Substitutions in a minibinder against an Actinocorallia MarR family regulator

The target is a DNA-binding MarR family transcriptional regulator from Actinocorallia.

Target sequence: MSSKLETMTRWLSDQEQRAWRGLMDLHAELWSAVARDLQANSGLSQGDYAILACLSEAPGRRQRVTELAQTIRWERSRLSHQLSRMEKRGLVVRTECPEDARGAFAEITPDGLTVITAAAPEHVASVRRHLFDALTPEQVEALAEISAAVLDGLRQSSSAGMNGST

Starting binder: MKKYYDQVIEALQNKDYKRAEEVLEKMKDKYPDEYKVLKELYEIAKEDGYSDVFKLKEVYNDIKVDYEWEKREEQ

Modelled complex:
Amino acid sequence: MSSKLETMTRWLSDQEQRAWRGLMDLHAELWSAVARDLQANSGLSQGDYAILACLSEAPGRRQRVTELAQTIRWERSRLSHQLSRMEKRGLVVRTECPEDARGAFAEITPDGLTVITAAAPEHVASVRRHLFDALTPEQVEALAEISAAVLDGLRQSSSAGMNGST
Amino acid sequence: MKKYYDQVIEALQNKDYKRAEEVLEKMKDKYPDEYKVLKELYEIAKEDGYSDVFKLKEVYNDIKVDYEWEKREEQ
């Protein structure tokens, strides 16, 4: 029984194996390199950067914490802890509305705005240095196409799972 | 000899919160700075049910960067 199941397995081809391994290694190593530069250049983590960038572009430079979590695709506890840490550093503030059960707003401070404004060009330069400088224009376009194709499938499976499994 | 970091990450990947607590208690007095970071990671991971190693490492880095800022401010 188990031997027959193993012979029916459609293993990755050699080419697919190389692509898969490369993707996994790229993900880990690229994230580490960019995160290291971000901290060295601006004292920010990737999570700090994501929150500050989102708030700096929001209307009024503030957003409901629940909506911020949805925008950056974080769980609520992760975001709450991150905001508490960033508030201690003077980068954001939270304002409660006692009459609004959906809770607090997060707002970027003037110091937070100064930090993200200085960090963004260096972060872009880091992404260029570690990723895009190694690629041809054709490879950049291919990366966008590959990403879109795979994400479409993942999001359709997620939608189909919710629609089909209920 | 596994570092305490590796033991906590492994325990959280397996959702073995009892083991994670045991490791944290062992390191608390010996490595108080690393304990603070890993304790916060444990609390977030337990509350949200994280077991993905990449997410655990991302959250760890978010906490560690903040802790390193706090250390500079205390000097």

Nothing was measured in a lab: every structure and outcome here is a computed prediction.

The first mutant combined E40D, E58Q and V65F, and the modelled interaction got much weaker. In the starting binder, Glu40 on helix 3 formed a salt bridge with target Arg85. On helix 4, Glu58 paired with target Arg78 and lay against Trp31, while Val65 rested on target Gln39, Leu44 and Ser45. Shortening one acid, neutralizing another and enlarging the valine could each have hurt, but the mutant had no reliable placement to inspect.

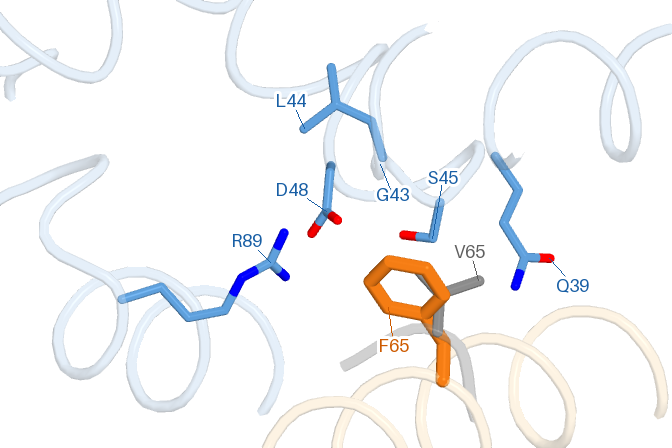
V65F near target Gln39, Leu44 and Ser45, with the old side chain gray, the new one orange and target residues blue. Throughout, dashed lines are the polar contacts of just the one model drawn; some don't hold up in repeat predictions, and the text doesn't count them.

F54Y, D62F and E68D, also made on the starting binder, weakened the modelled interaction sharply, leaving its position uncertain. On helix 4, Phe54 had touched target His27, and Glu68 had hydrogen-bonded to target Gln39. Asp62 had bonded to target Ser45 and the Gly47 backbone while pairing with Arg78. Phenylalanine can do none of that polar work, which made D62F a plausible but unproven cause.

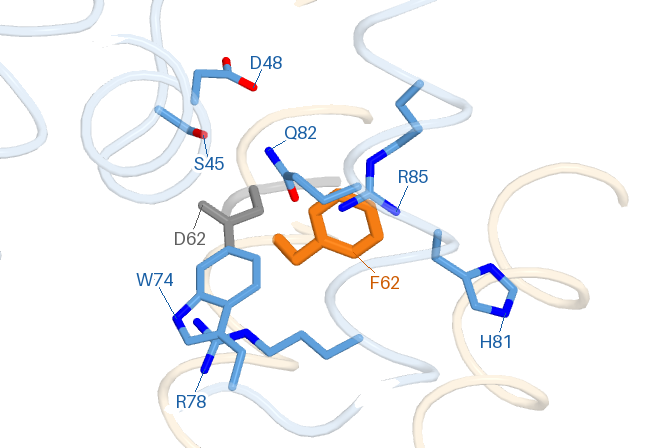
D62F, overlaid on the earlier design's pose, near target Ser45, Arg78 and Gln82.

W69R alone left the modelled interaction about the same. Binder Trp69, far along helix 4, had leaned on target Arg89. Arginine kept that contact and added a hydrogen bond to the target's Gly43 backbone, and binder Asp66 gained a salt bridge with target Arg85. The new positive charge beside Arg89 may have offset those gains. Trp69 was retained.

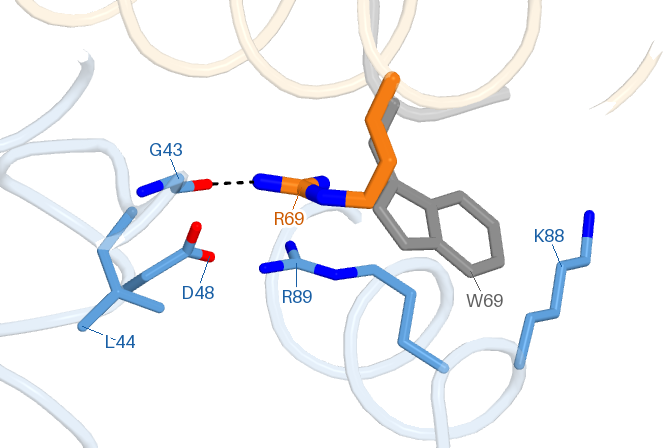
W69R beside target Gly43, Lys88 and Arg89.

With F54Y, K55E and N61Y, all on helix 4, the modelled interaction got weaker. Position 54 shifted from target His27 to Ala28. Lys55 had paired with target Glu75, whereas Glu55 paired with Arg78. Tyr61 kept the asparagine's contact with target Trp31 and also reached Gln39, and binder Glu58 gained a hydrogen bond to Trp31. These contacts did not explain the decline, and the starting binder remained the current lead.

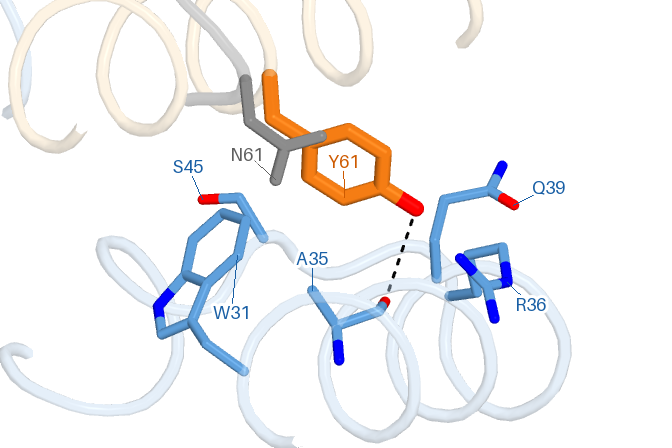
N61Y near target Trp31, Ala35 and Gln39.

Y50H, F54Y and D66N together made the modelled interaction stronger. In the loop between binder helices 3 and 4, His50 still touched target Glu75 but gave up the tyrosine's hydrogen bond to it and its contact with Arg78. Tyr54 covered both target His27 and Ala28. Asn66, on helix 4, stayed against target Arg85 without the aspartate's salt bridge to Arg89. Broader coverage at 54 may have helped, though F54Y had also appeared in weaker mutants and no substitution was isolated. All three were carried forward as the current lead.

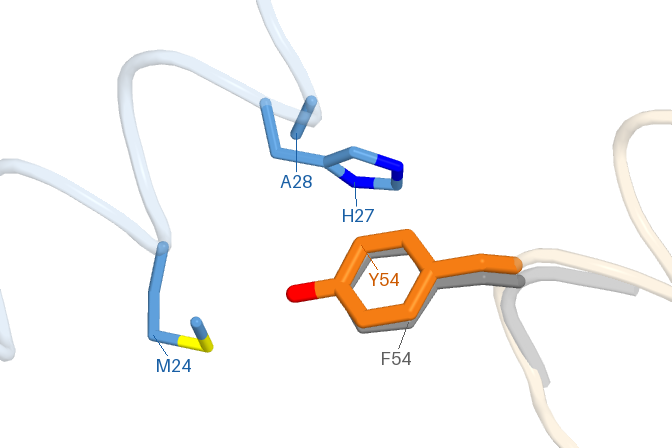
F54Y beside target Met24, His27 and Ala28.

Adding I44R, E47Q and E68V produced a far weaker modelled interaction, with no dependable pose. On helix 3 of the current lead, Ile44 lay against target Arg78 and His81, and Glu47 touched target Ser77 and hydrogen-bonded to His81. An arginine at 44 would bring positive charge to an already basic patch, glutamine would remove the charge at 47, and valine could not keep Glu68's hydrogen bond to target Gln39. Any of these might have contributed.

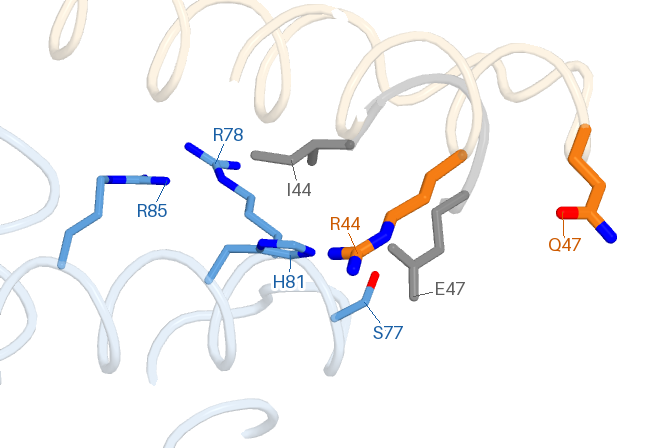
I44R and E47Q, overlaid on the earlier design's pose, near target Ser77, Arg78 and His81.

V65A was enough by itself to weaken the modelled interaction greatly. Where valine had spanned target Gln39, Leu44 and Ser45, alanine reached only Ser45. Binder Asn61 also lost target Trp31, and Glu68 lost its bond to Gln39, although Asn66 picked up Arg89. The branched valine probably filled a small hollow and steadied the neighboring stretch of helix 4.

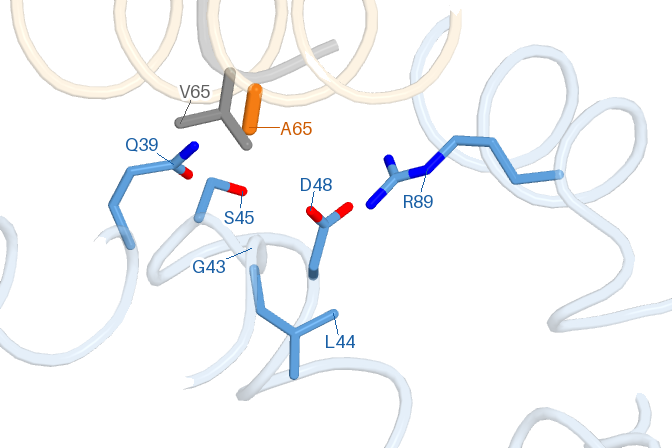
V65A facing target Gln39, Leu44 and Ser45.

The modelled interaction also got much weaker with D62S. The aspartate had tied together target Ser45, the Gly47 backbone and Arg78 while resting against Gln82, and serine merely grazed these residues. A short, neutral hydroxyl apparently could not replace a carboxylate that accepts hydrogen bonds and balances an arginine at once. This also fitted the earlier result with phenylalanine.

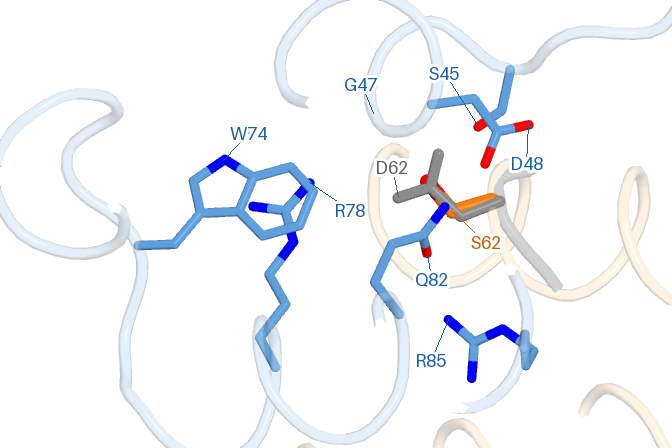
D62S among target Ser45, Gly47, Arg78 and Gln82.

E47S, D48Y and E68H came next, and the modelled interaction weakened greatly. Binder Ser47 held no lasting contact with the target. Binder Asp48, at the end of helix 3, had sat against target Glu75 and hydrogen-bonded to the Arg78 backbone, whereas tyrosine only leaned on Ser77. His68 hardly reached target Gln39. With polar contacts lost at each site, the cost could not be divided among them.

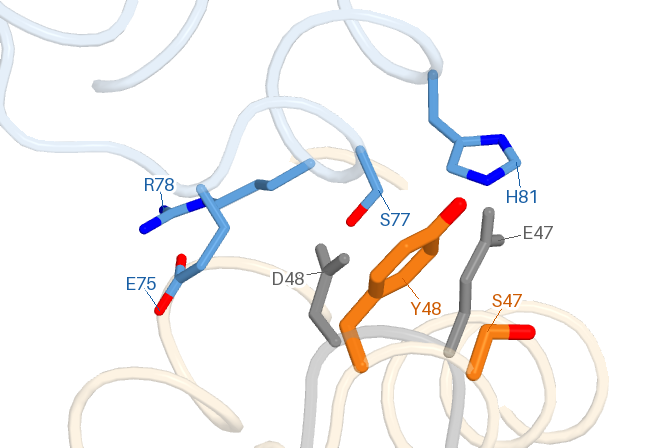
D48Y and E47S near target Glu75, Ser77, Arg78 and His81.

Y54R, E58D and V65F likewise gave a much weaker modelled interaction. Binder Arg54 let go of target His27 and Ala28. The shorter Asp58 lost target Trp31 and only brushed Arg78, suggesting that reach mattered as well as charge. Phe65 kept the valine's partners, but binder Asn61 slipped off target Trp31 and Asp62 no longer nestled against Ser45. New hydrogen bonds, from binder Glu40 to target His81 and from Asn66 to target Arg89, did not compensate.

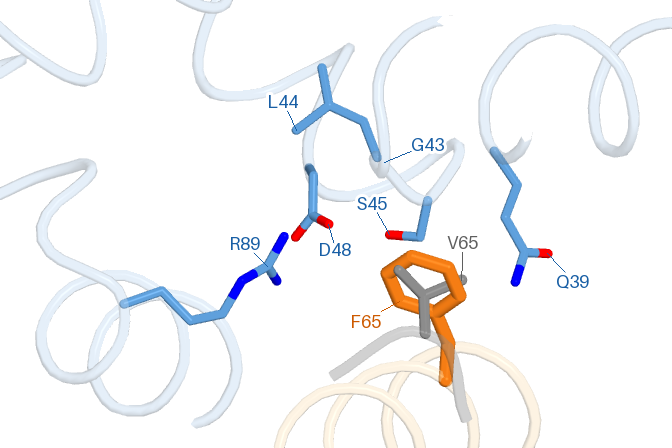
V65F alongside target Gln39, Leu44 and Ser45.

E58K on its own left the modelled interaction far weaker and the binder without a credible placement. Glutamate had lain along target Trp31 with its charge paired to Arg78. Lysine would presumably turn that attraction into repulsion. Together with the glutamine and aspartate mutants, this suggested a need for a long, acidic side chain.

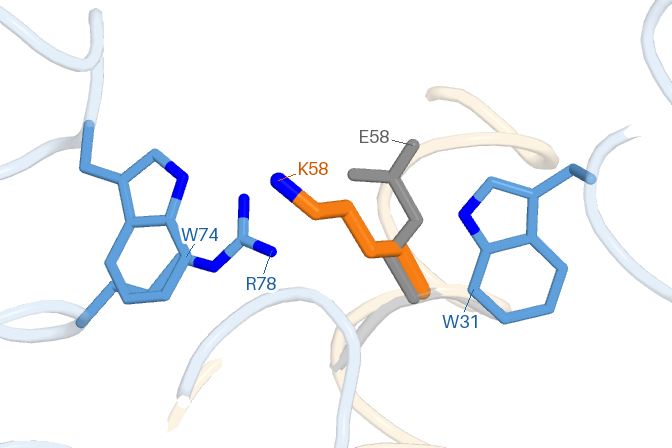
E58K, overlaid on the earlier design's pose, near target Trp31, Trp74 and Arg78.

A large drop in the modelled interaction followed E40Y, D48Q and E58Y. Binder Glu40 and Glu58 had paired with target Arg85 and Arg78, respectively, and Asp48 had bonded to the Arg78 backbone. Stripping these acids from a surface facing arginines was a likely cause, though the pose was too uncertain to confirm it.

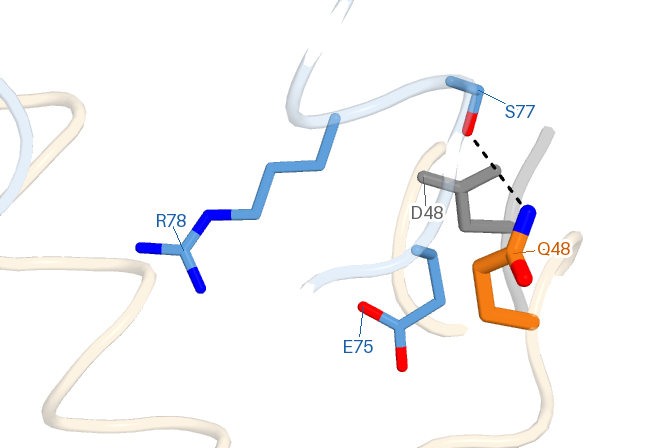
D48Q near target Glu75, Ser77 and Arg78.

With I44D, K57L and N66W, the modelled interaction was much weaker, again without a trustworthy pose. Aspartate removed the nonpolar surface that binder Ile44 had offered target Arg78 and His81. Lys57, on helix 4, had only skimmed target Trp31, and tryptophan added considerable bulk where Asn66 had met target Arg85. Which change mattered remained unresolved.

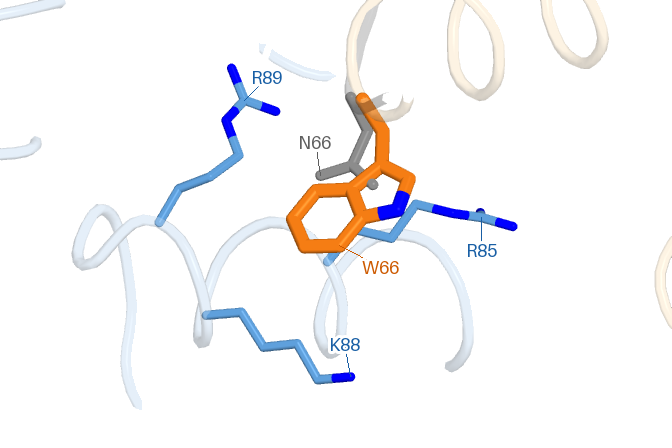
N66W near target Arg85, Lys88 and Arg89.

D48K alone made the modelled interaction much weaker. Binder Asp48 sat close to target Glu75, so reversing its charge might have looked helpful. Yet lysine lost both that contact and the hydrogen bond to the target's Arg78 backbone, and scarcely touched Ser77. A short acceptor for the backbone NH probably mattered more than avoiding the nearby acid, consistent with the tyrosine and glutamine mutants.

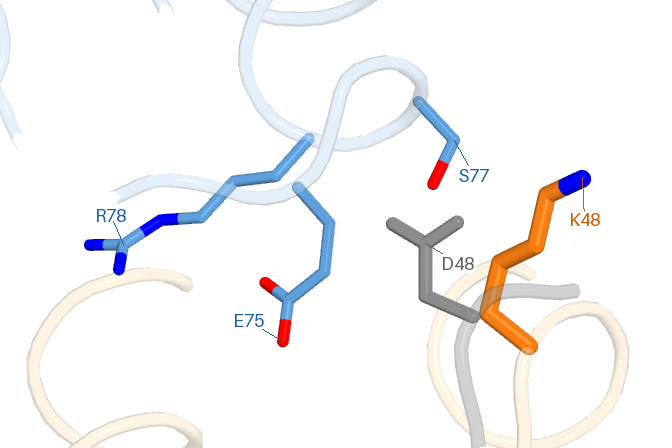
D48K beside target Glu75, Ser77 and Arg78.

N66Y strengthened the modelled interaction. Asparagine had touched only target Arg85, while tyrosine extended across Arg85, Lys88 and Arg89, and binder Glu40 gained a hydrogen bond to target His81. An aromatic ring can lie along long basic side chains and interact with their charges, which may explain the gain. Bulk alone was no guarantee, given the earlier tryptophan mutant, though that one carried other substitutions. Tyr66 joined the current lead.

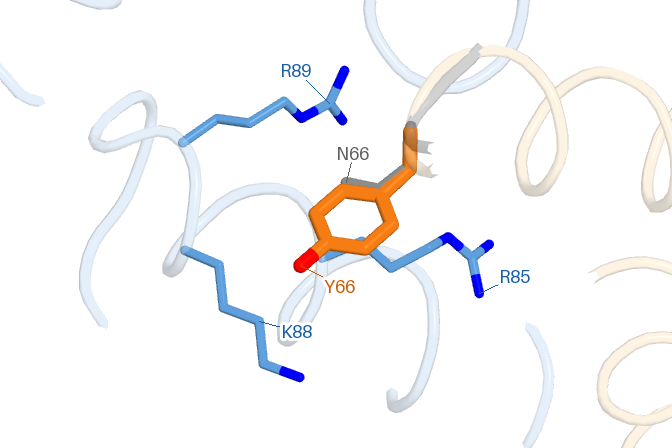
N66Y next to target Arg85, Lys88 and Arg89.

E47A, made on that background, weakened the modelled interaction sharply. Here binder Glu47 had hydrogen-bonded to target Ser77, and alanine kept no stable contact. Along helix 3, Glu40 lost its bond to target His81, Ile44 lost target Arg78, and Asp48 no longer rested on target Ser77. The glutamate seemed to hold this helix in place, in keeping with the glutamine and serine mutants, and it was retained.

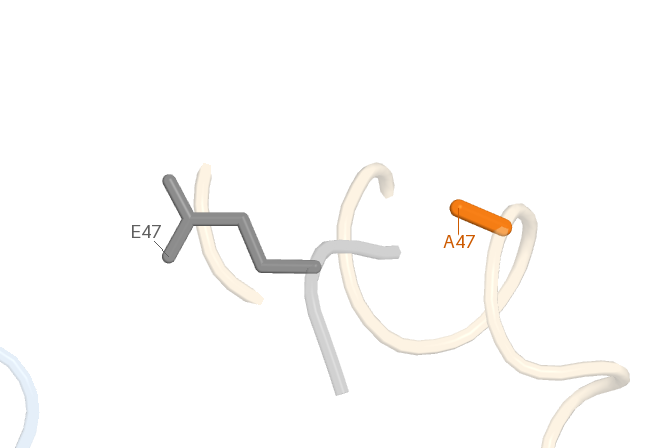
E47A, with the old binder overlaid on the new pose and no target residue close enough to draw.

The best design overall carried Y50H, F54Y, D66N and then N66Y, leaving His50, Tyr54 and Tyr66 as its differences from the start. Its modelled interaction was far stronger than the starting binder's, and its interface was confidently predicted.

Final binder: MKKYYDQVIEALQNKDYKRAEEVLEKMKDKYPDEYKVLKELYEIAKEDGHSDVYKLKEVYNDIKVYYEWEKREEQ

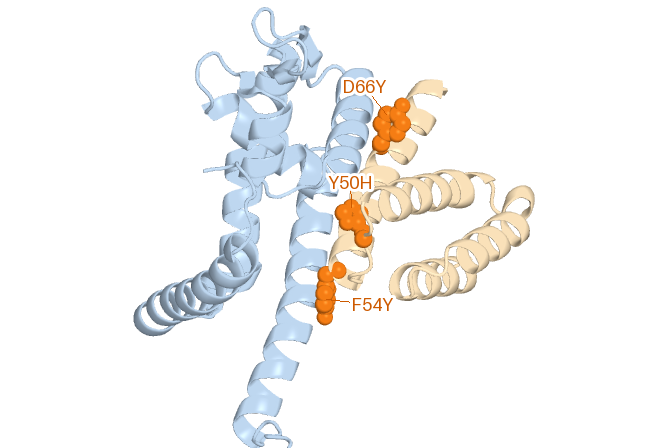
The final complex, with the target pale blue, the binder pale orange and side chains that differ from the start as orange spheres.

For this target, the predictions favor a binder whose helices 3 and 4 present well-placed acids. Single substitutions support Glu47 at target Ser77, Asp48 at the Arg78 backbone, Glu58 between Trp31 and Arg78, and Asp62 among Ser45, Gly47 and Arg78. They also favor a medium-sized nonpolar Val65 against target Gln39, Leu44 and Ser45, and an aromatic Tyr66 across Arg85, Lys88 and Arg89. Binder Glu40, Ile44, His50, Tyr54 and Glu68 look worth keeping, but were only varied in combination, while position 69 accepted either tryptophan or arginine. The predictions argue against reversing the charge at binder positions 48 or 58, trimming the side chains at 47, 62 or 65, or assuming that an extra contact makes a better design.